The target is a RusA family crossover junction endodeoxyribonuclease from Betaproteobacteria.

Target sequence: MILLPYPVSANRYWRTFRNRTVRSAEATKYRKEAQLAFLLAGSKKIDGPVRVAIKFHPRANKDGGASKSRLDIDNVIKVTLDALNGLAYDDDKQVVAVSAELSTPIPCGGLTVTMEAA

Starting minibinder: GEEEEEELRLEAAYNLILYLRRNKGEYDKVLDDLIEAAKKGPKDLIKELEEEAKYYKKKDKKVYEILKEVIKLLRKMQ

Structure prediction before any mutation:
């Protein structure tokens, strides 16, 4: 299990360069943050089929309620799986199951991600 | 128990990343240095975090406390 910062939106995560889809500078920084979180958690790369479970924590308003200005959950799934690609698994084709659900807000938002051998 | 320690470690790591985002002028260098230290092992990572904590002791108490908590938890993993 790892805890990641609030994800970059998919439309800012990828950009077009010479008719190719490439990772943006924001995406590259987010992937490095994910790498540090993975290392600090003591997580291990999984060589076979992987199950990924994502809890999406919206940013909290001052009253503690969830911000309604948040990413769509399908956007979160795409970015999370890419951020873990080359870290928790070598190829995202190893991911045989993915779940994502909205969870409790936290002040700066984030992701709780569980990765298990399938 | 061990599950509570894991949760505290994950929260400490998350807060360390948020600290790095505040430090925009040194962010990329500090992030890269911490990743490289973590790859070498927990002793090298703790050494880097201790130097960061020393720097922040009189500059930012919230950052200092985050770094101390991360260091404390990493030492328990030894």
């Amino acid at each position: 299990m790892i805890l990641l910062p609030y994800p970059v939106s998919a439309n800012r995560y990828w950009r077009t360069f010479r008719n190719r889809t490439v990772r943006s500078a924001e995406a590259t920084k987010y992937r490095k943050e994910a790498q540090l979180a993975f290392l600090l958690a003591g997580s291990k790369k999984i060589d076979g089929p992987v199950r990924v479970a994502i809890k999406f924590h919206p940013r909290a308003n001052k009253d503690g309620g969830a911000s309604k200005s948040r990413l769509d959950i399908d956007n979160v799934i795409k970015v999370t799986l890419d951020a873990l690609n080359g870290l928790a698994y070598d190829d995202d084709k190893q991911v045989v199951a993915v779940s994502a659900e909205l969870s409790t807000p936290i002040p700066c938002g984030g992701l709780t991600v569980t990765m298990e051998a399938a | 128990g061990e599950e509570e320690e894991e949760e505290l470690r994950l929260e400490a790591a998350y807060n360390l990343i948020l600290y790095l985002r505040r430090n925009k002028g040194e962010y990329d260098k500090v992030l890269d240095d911490l990743i490289e230290a973590a790859k070498k092992g927990p002793k090298d990572l703790i050494k880097e975090l201790e130097e960061e904590a020393k720097y922040y002791k009189k500059k930012d108490k919230k950052v200092y406390e985050i770094l101390k908590e991360v260091i404390k938890l990493l030492r328990k993993m030894q």

All structures and binding outcomes described here were predicted by computer, and none was measured in an assay.

For the first mutant, Leu31Pro, the model predicted greatly impaired binding, so the starting design remained the parent sequence. Leu31, in the binder's second helix, had rested against target Lys32 and Leu36, whereas proline only grazed Lys32. Binder Tyr27 also lost its hydrogen bond to target Glu33. Proline lacks a backbone amide hydrogen and probably disturbed the helix.

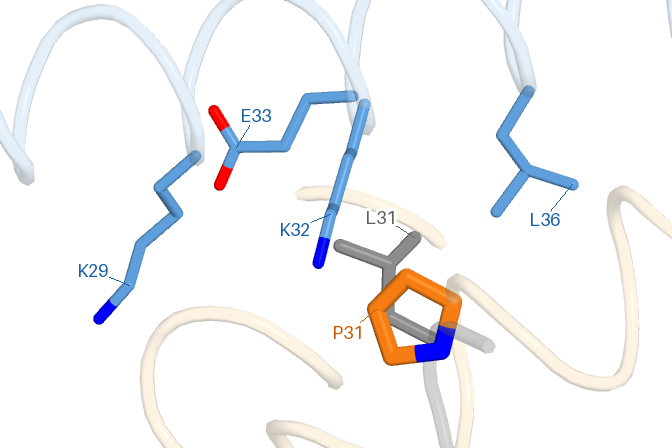
Leu31Pro, with the old side chain gray, the new one orange, and target Lys29, Lys32, Glu33 and Leu36 blue. Only one of the repeated predictions is pictured each time, with dashes for its possible hydrogen bonds; the text follows the consensus of the predictions, so the two can differ.

In predicted binding, the Arg21Ile+Asp32Phe mutant was far weaker than the parent sequence. Arg21, in the binder's first helix, had formed a salt bridge with target Glu33, and Asp32, in its second, another with target Lys32. The mutant could not be placed reliably on the target. Hydrophobic side chains cannot replace these charge pairs, a plausible cause, though neither mutation could be blamed individually.

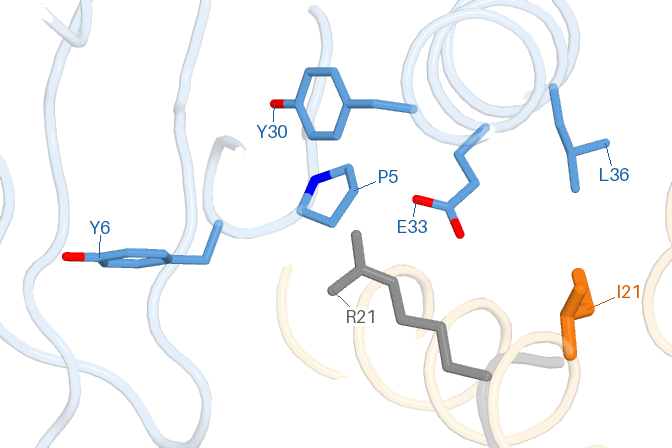
Arg21Ile beside target Pro5, Tyr6, Tyr30, Glu33 and Leu36.

The binder bearing Leu31Gln was expected to engage the target less tightly than the parent sequence. Glutamine still touched target Lys32 but not Leu36, and binder Leu45 lost contact with target Leu40. A long polar side chain may be costly to bury beside these target leucines.

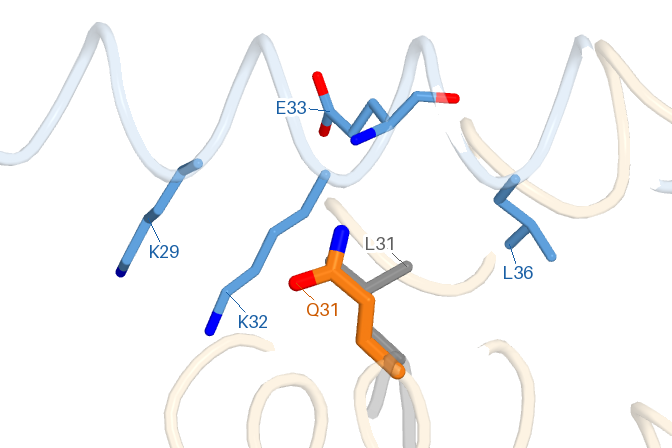
Leu31Gln with target Lys29, Lys32, Glu33 and Leu36.

The Leu31Glu+Asp32Phe mutant was predicted to bind far worse, and no dependable bound structure emerged. It put a charge where leucine had met target Leu36 and removed the aspartate that had paired with target Lys32. Either change could have contributed.

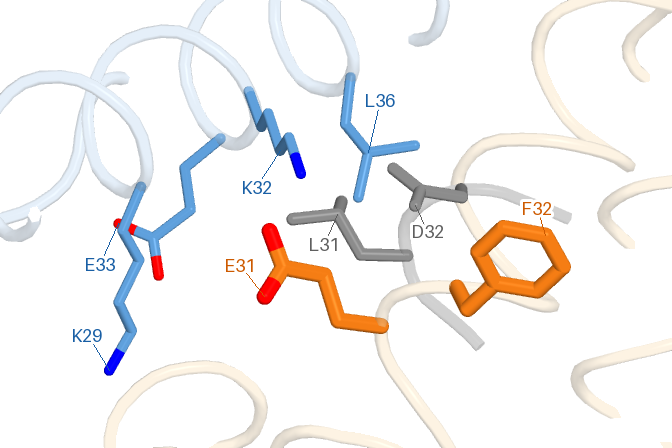
Leu31Glu+Asp32Phe near target Lys29, Lys32, Glu33 and Leu36.

According to the prediction, Leu31Glu alone made the binder much worse at holding the target, again without a trustworthy pose. Glutamate was thus enough for a large loss even with binder Asp32 intact. Its charge was probably unwelcome between the target's hydrophobic Leu36 and acidic Glu33.

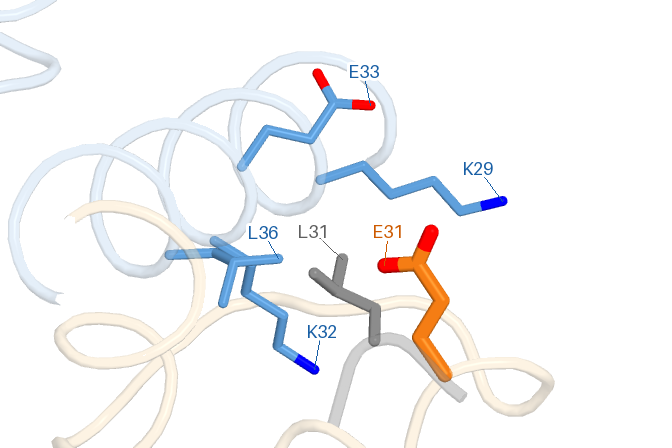
Leu31Glu laid onto the parent's pose, with target Lys29, Lys32, Glu33 and Leu36.

Modelling of Ile35Phe indicated impaired binding. Ile35, in the binder's second helix, had lain against target Lys32, Gln35 and Leu36, and phenylalanine kept only the first two. Binder Leu31, Ala38 and Leu45 also parted from target Leu36, Leu39 and Leu40, respectively. Despite new contacts elsewhere, the bulky ring seemed to spoil the fit along this hydrophobic strip.

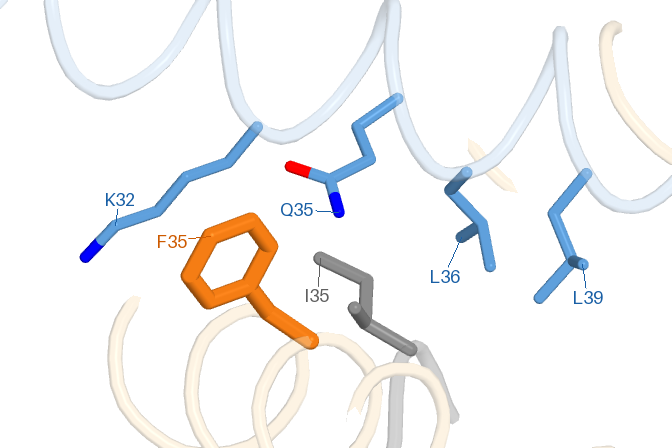
Ile35Phe against target Lys32, Gln35, Leu36 and Leu39.

Computed binding for the Leu31Trp mutant was severely impaired. Tryptophan retained leucine's contacts with target Lys32 and Leu36 and added Glu33, while binder Tyr27 stopped packing against that glutamate. The large ring may have crowded its neighbour, a reminder that touching more of the target need not mean fitting it better.

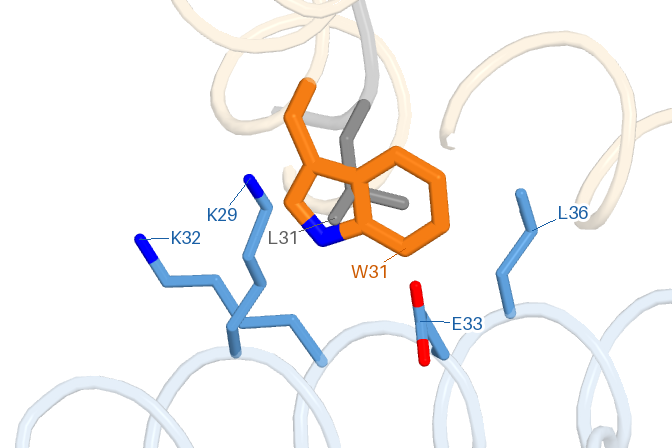
Leu31Trp among target Lys29, Lys32, Glu33 and Leu36.

With Ile35Leu+Ala38Leu, the binder was modelled as engaging the target less tightly than the parent sequence. In the second helix, Leu35 kept isoleucine's partners, and Leu38 reached target Leu40 as well as Leu39. However, binder Arg9 lost its hydrogen bond to the target Leu40 backbone, and binder Leu10 and Leu34 lost contact with target Ala41 and Leu36, respectively. The altered shape or bulk may have shifted how the helices sat.

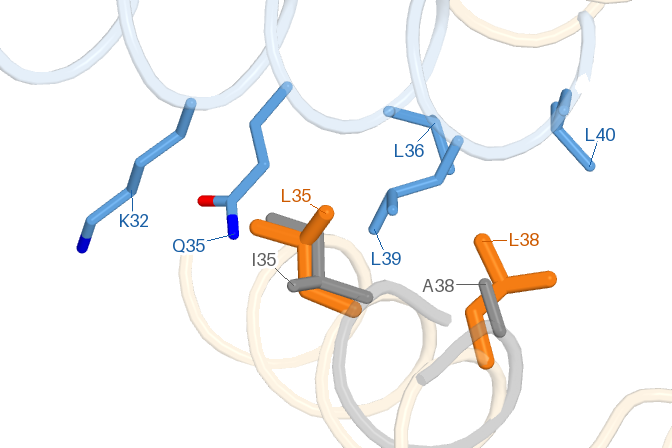
Ile35Leu+Ala38Leu facing target Lys32, Gln35, Leu36, Leu39 and Leu40.

The Tyr27Trp+Ile35Phe mutant bound far worse in the prediction. Trp27, in the binder's second helix, preserved a hydrogen bond to target Glu33 but gave up tyrosine's contact with target Lys29, and binder Phe35 touched only target Gln35. The loss exceeded that of Ile35Phe alone, suggesting that tryptophan added a cost in this combination.

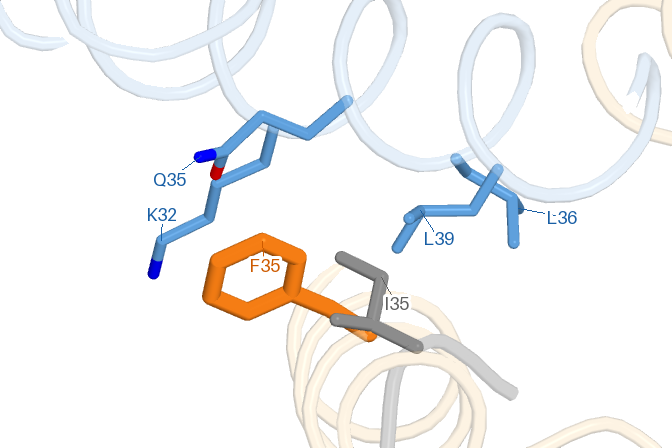
Ile35Phe in the double mutant, with target Lys32, Gln35, Leu36 and Leu39.

By the model's account, Ala13Gln made the binder better at holding the target, and this mutant became the parent sequence. Alanine, in the first helix, had touched only target Leu40. Glutamine kept that contact, leaned on target Leu3 and hydrogen-bonded to the target backbone at Leu3 and Ala37. Binder Arg9 traded a backbone hydrogen bond at target Leu40 for one at Met1, and binder Leu16 met target Leu36. The gain probably came from an amide with enough reach to find backbone partners on both a target strand and a target helix.

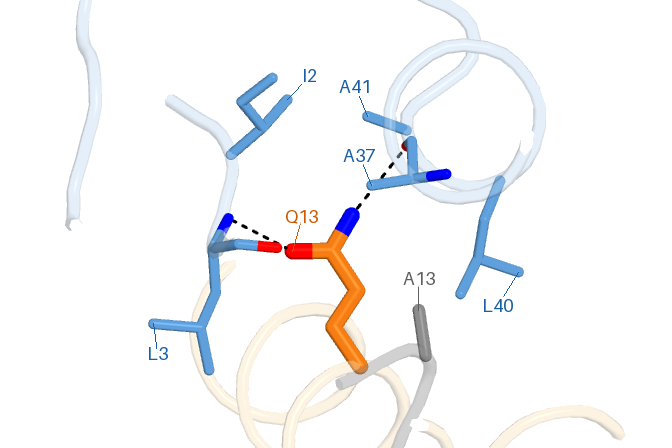
Ala13Gln with target Ile2, Leu3, Ala37, Leu40 and Ala41.

The model's output for Leu20Phe was sharply impaired binding relative to the new parent sequence. Leu20, in the binder's first helix, had only brushed target Glu33 and Leu36, and phenylalanine made no lasting contact. Packing was lost between binder Gln13 and target Leu3, and between binder Leu16 and target Leu36. The ring may have acted indirectly, though the contacts hardly explained so large a drop.

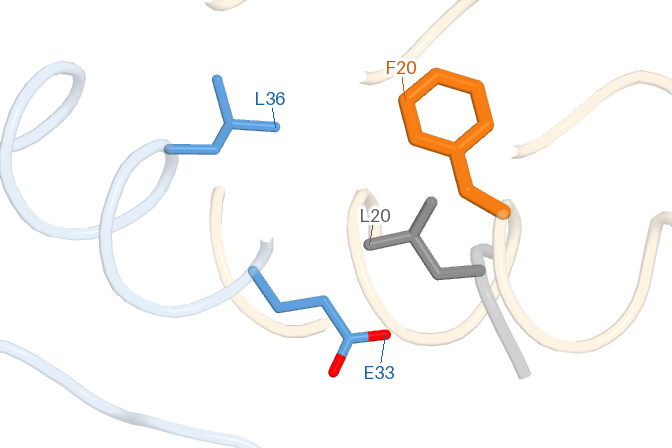
Leu20Phe with target Glu33 and Leu36.

In predicted binding, the Leu31Ala+Pro42Ile mutant was improved, and both mutations joined Ala13Gln in the parent sequence. Binder Leu31 had by then been touching target Lys32 and Glu33, and alanine kept only Lys32. Position 42, in the third helix, had no persistent target contact before or after. Binder Arg9, Leu10 and Gln13 gained packing against target Leu40, Leu3 and Ala37, respectively, while binder Tyr14 lost contacts. Small, helix-friendly alanine may have let the binder settle differently, or replacing proline may have adjusted its fold. The two effects could not be separated.

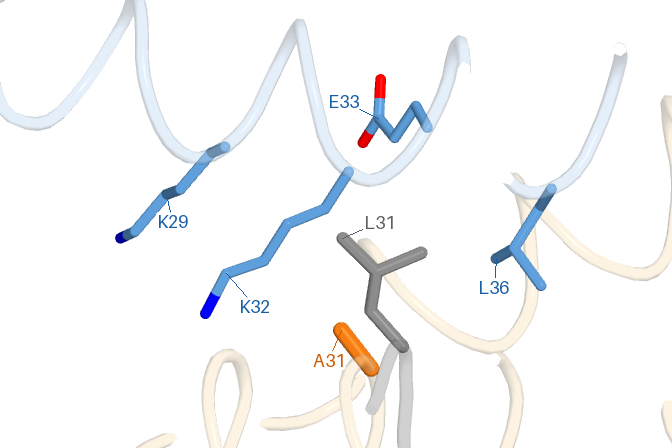
Leu31Ala beside target Lys29, Lys32, Glu33 and Leu36.

The binder carrying Arg9Thr+Gln13Tyr was predicted to engage the target far less tightly than the parent sequence, and its placement was uncertain. Both replaced residues of the first helix had hydrogen-bonded to the target backbone, arginine at Met1 and glutamine at Leu3. Threonine may have been too short, tyrosine too bulky, or both.

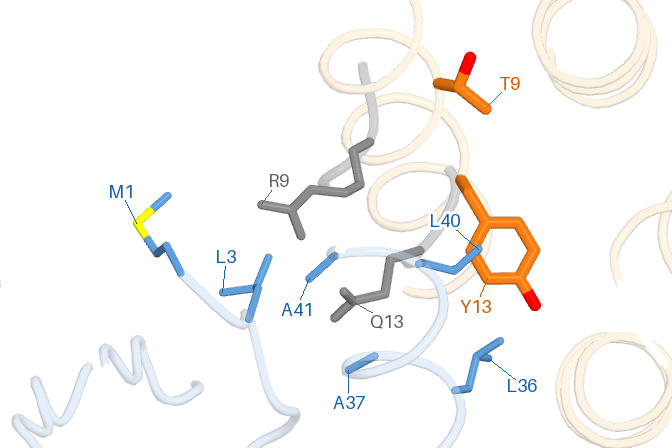
Arg9Thr+Gln13Tyr near target Met1, Leu3, Leu36, Ala37, Leu40 and Ala41.

The Met77Leu mutant was expected to bind about as well as the parent sequence and was not carried forward. Methionine, in the fourth helix, had barely reached target Leu40, and leucine found no stable partner, consistent with a position at the margin of the interface.

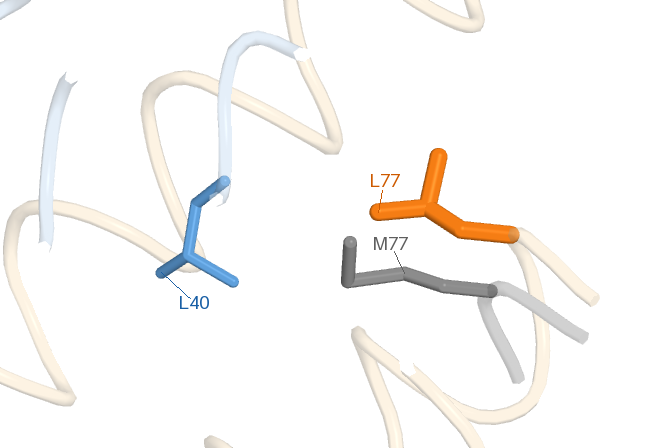
Met77Leu and target Leu40.

According to the prediction, Ile17His+Lys39Glu left the binder about equally able to hold the target, so the parent sequence stood. Histidine, in the first helix, kept isoleucine's contacts with target Pro5 and Glu33 and added a hydrogen bond to the target Leu3 backbone. Position 39, in the second helix, touched target Leu39 with either charge, presumably through its side-chain carbons. The extra hydrogen bond brought the pair no evident net gain.

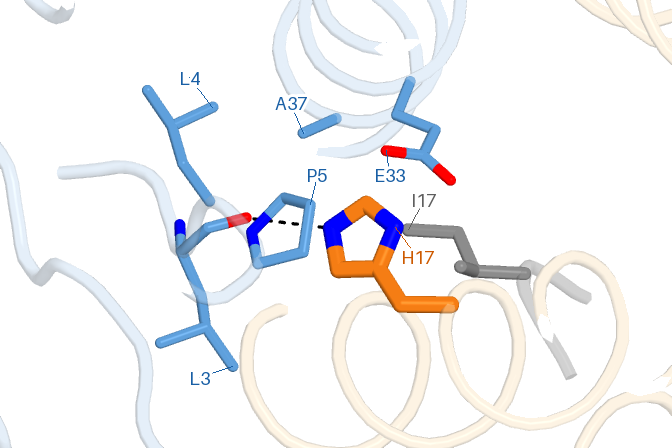
Ile17His with target Leu3, Leu4, Pro5, Glu33 and Ala37.

For Ile17Asn+Lys24Pro, the model returned essentially unaltered binding, and neither mutation was kept. Asparagine touched target Pro5 but not Glu33, while binder position 24, in a loop, had no consistent target contact either way. Binder Gln13 lost its hydrogen bond to target Leu3 as binder Tyr14 gained one to the target Pro107 backbone, changes that may have offset each other.

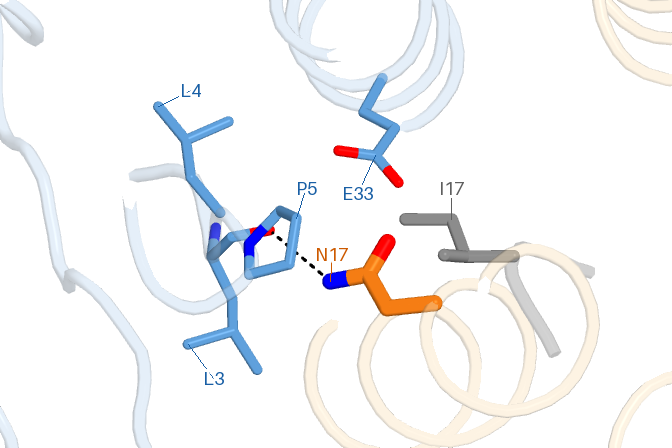
Ile17Asn beside target Leu3, Leu4, Pro5 and Glu33.

The best design overall carried Ala13Gln+Leu31Ala+Pro42Ile. It was predicted to bind far better than the starting design, with a confidently modelled interface.

Final sequence: GEEEEEELRLEAQYNLILYLRRNKGEYDKVADDLIEAAKKGIKDLIKELEEEAKYYKKKDKKVYEILKEVIKLLRKMQ

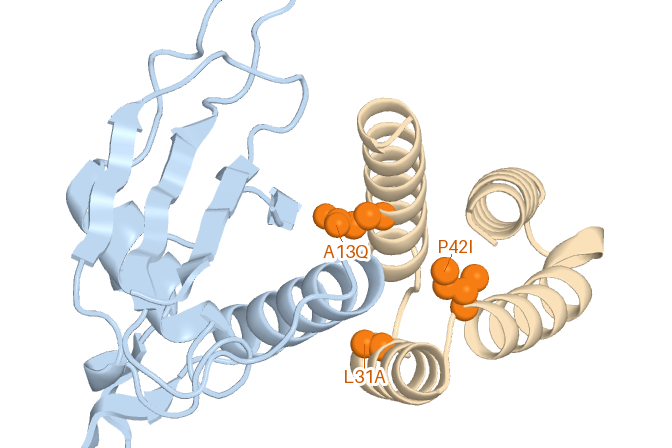
The final complex, with the target pale blue, the binder pale orange, and the Ala13Gln, Leu31Ala and Pro42Ile side chains as orange spheres.

Against this target, the predictions favored an interface carried by the binder's first two helices. In the first, they favored glutamine at 13, bonded to the target Leu3 backbone and packed against target Ala37 and Leu40, alongside binder Arg9. Position 17 tolerated isoleucine, histidine or asparagine in the combinations tried, each touching target Pro5. In the second helix, they favored a compact nonpolar face toward target Lys32, Leu36 and Leu39: alanine at 31 (tested only with Ile42), isoleucine at 35 and alanine at 38. Around it, the best design paired binder Arg21 and Tyr27 with target Glu33, and binder Asp28 and Asp32 with target Lys32.

The predictions argued against proline, glutamine, glutamate or tryptophan at binder position 31, and phenylalanine at 20 or 35. They also disfavored the paired changes that removed the salt bridges at 21 and 32, replaced the backbone-binding residues at 9 and 13, or put leucines at 35 and 38.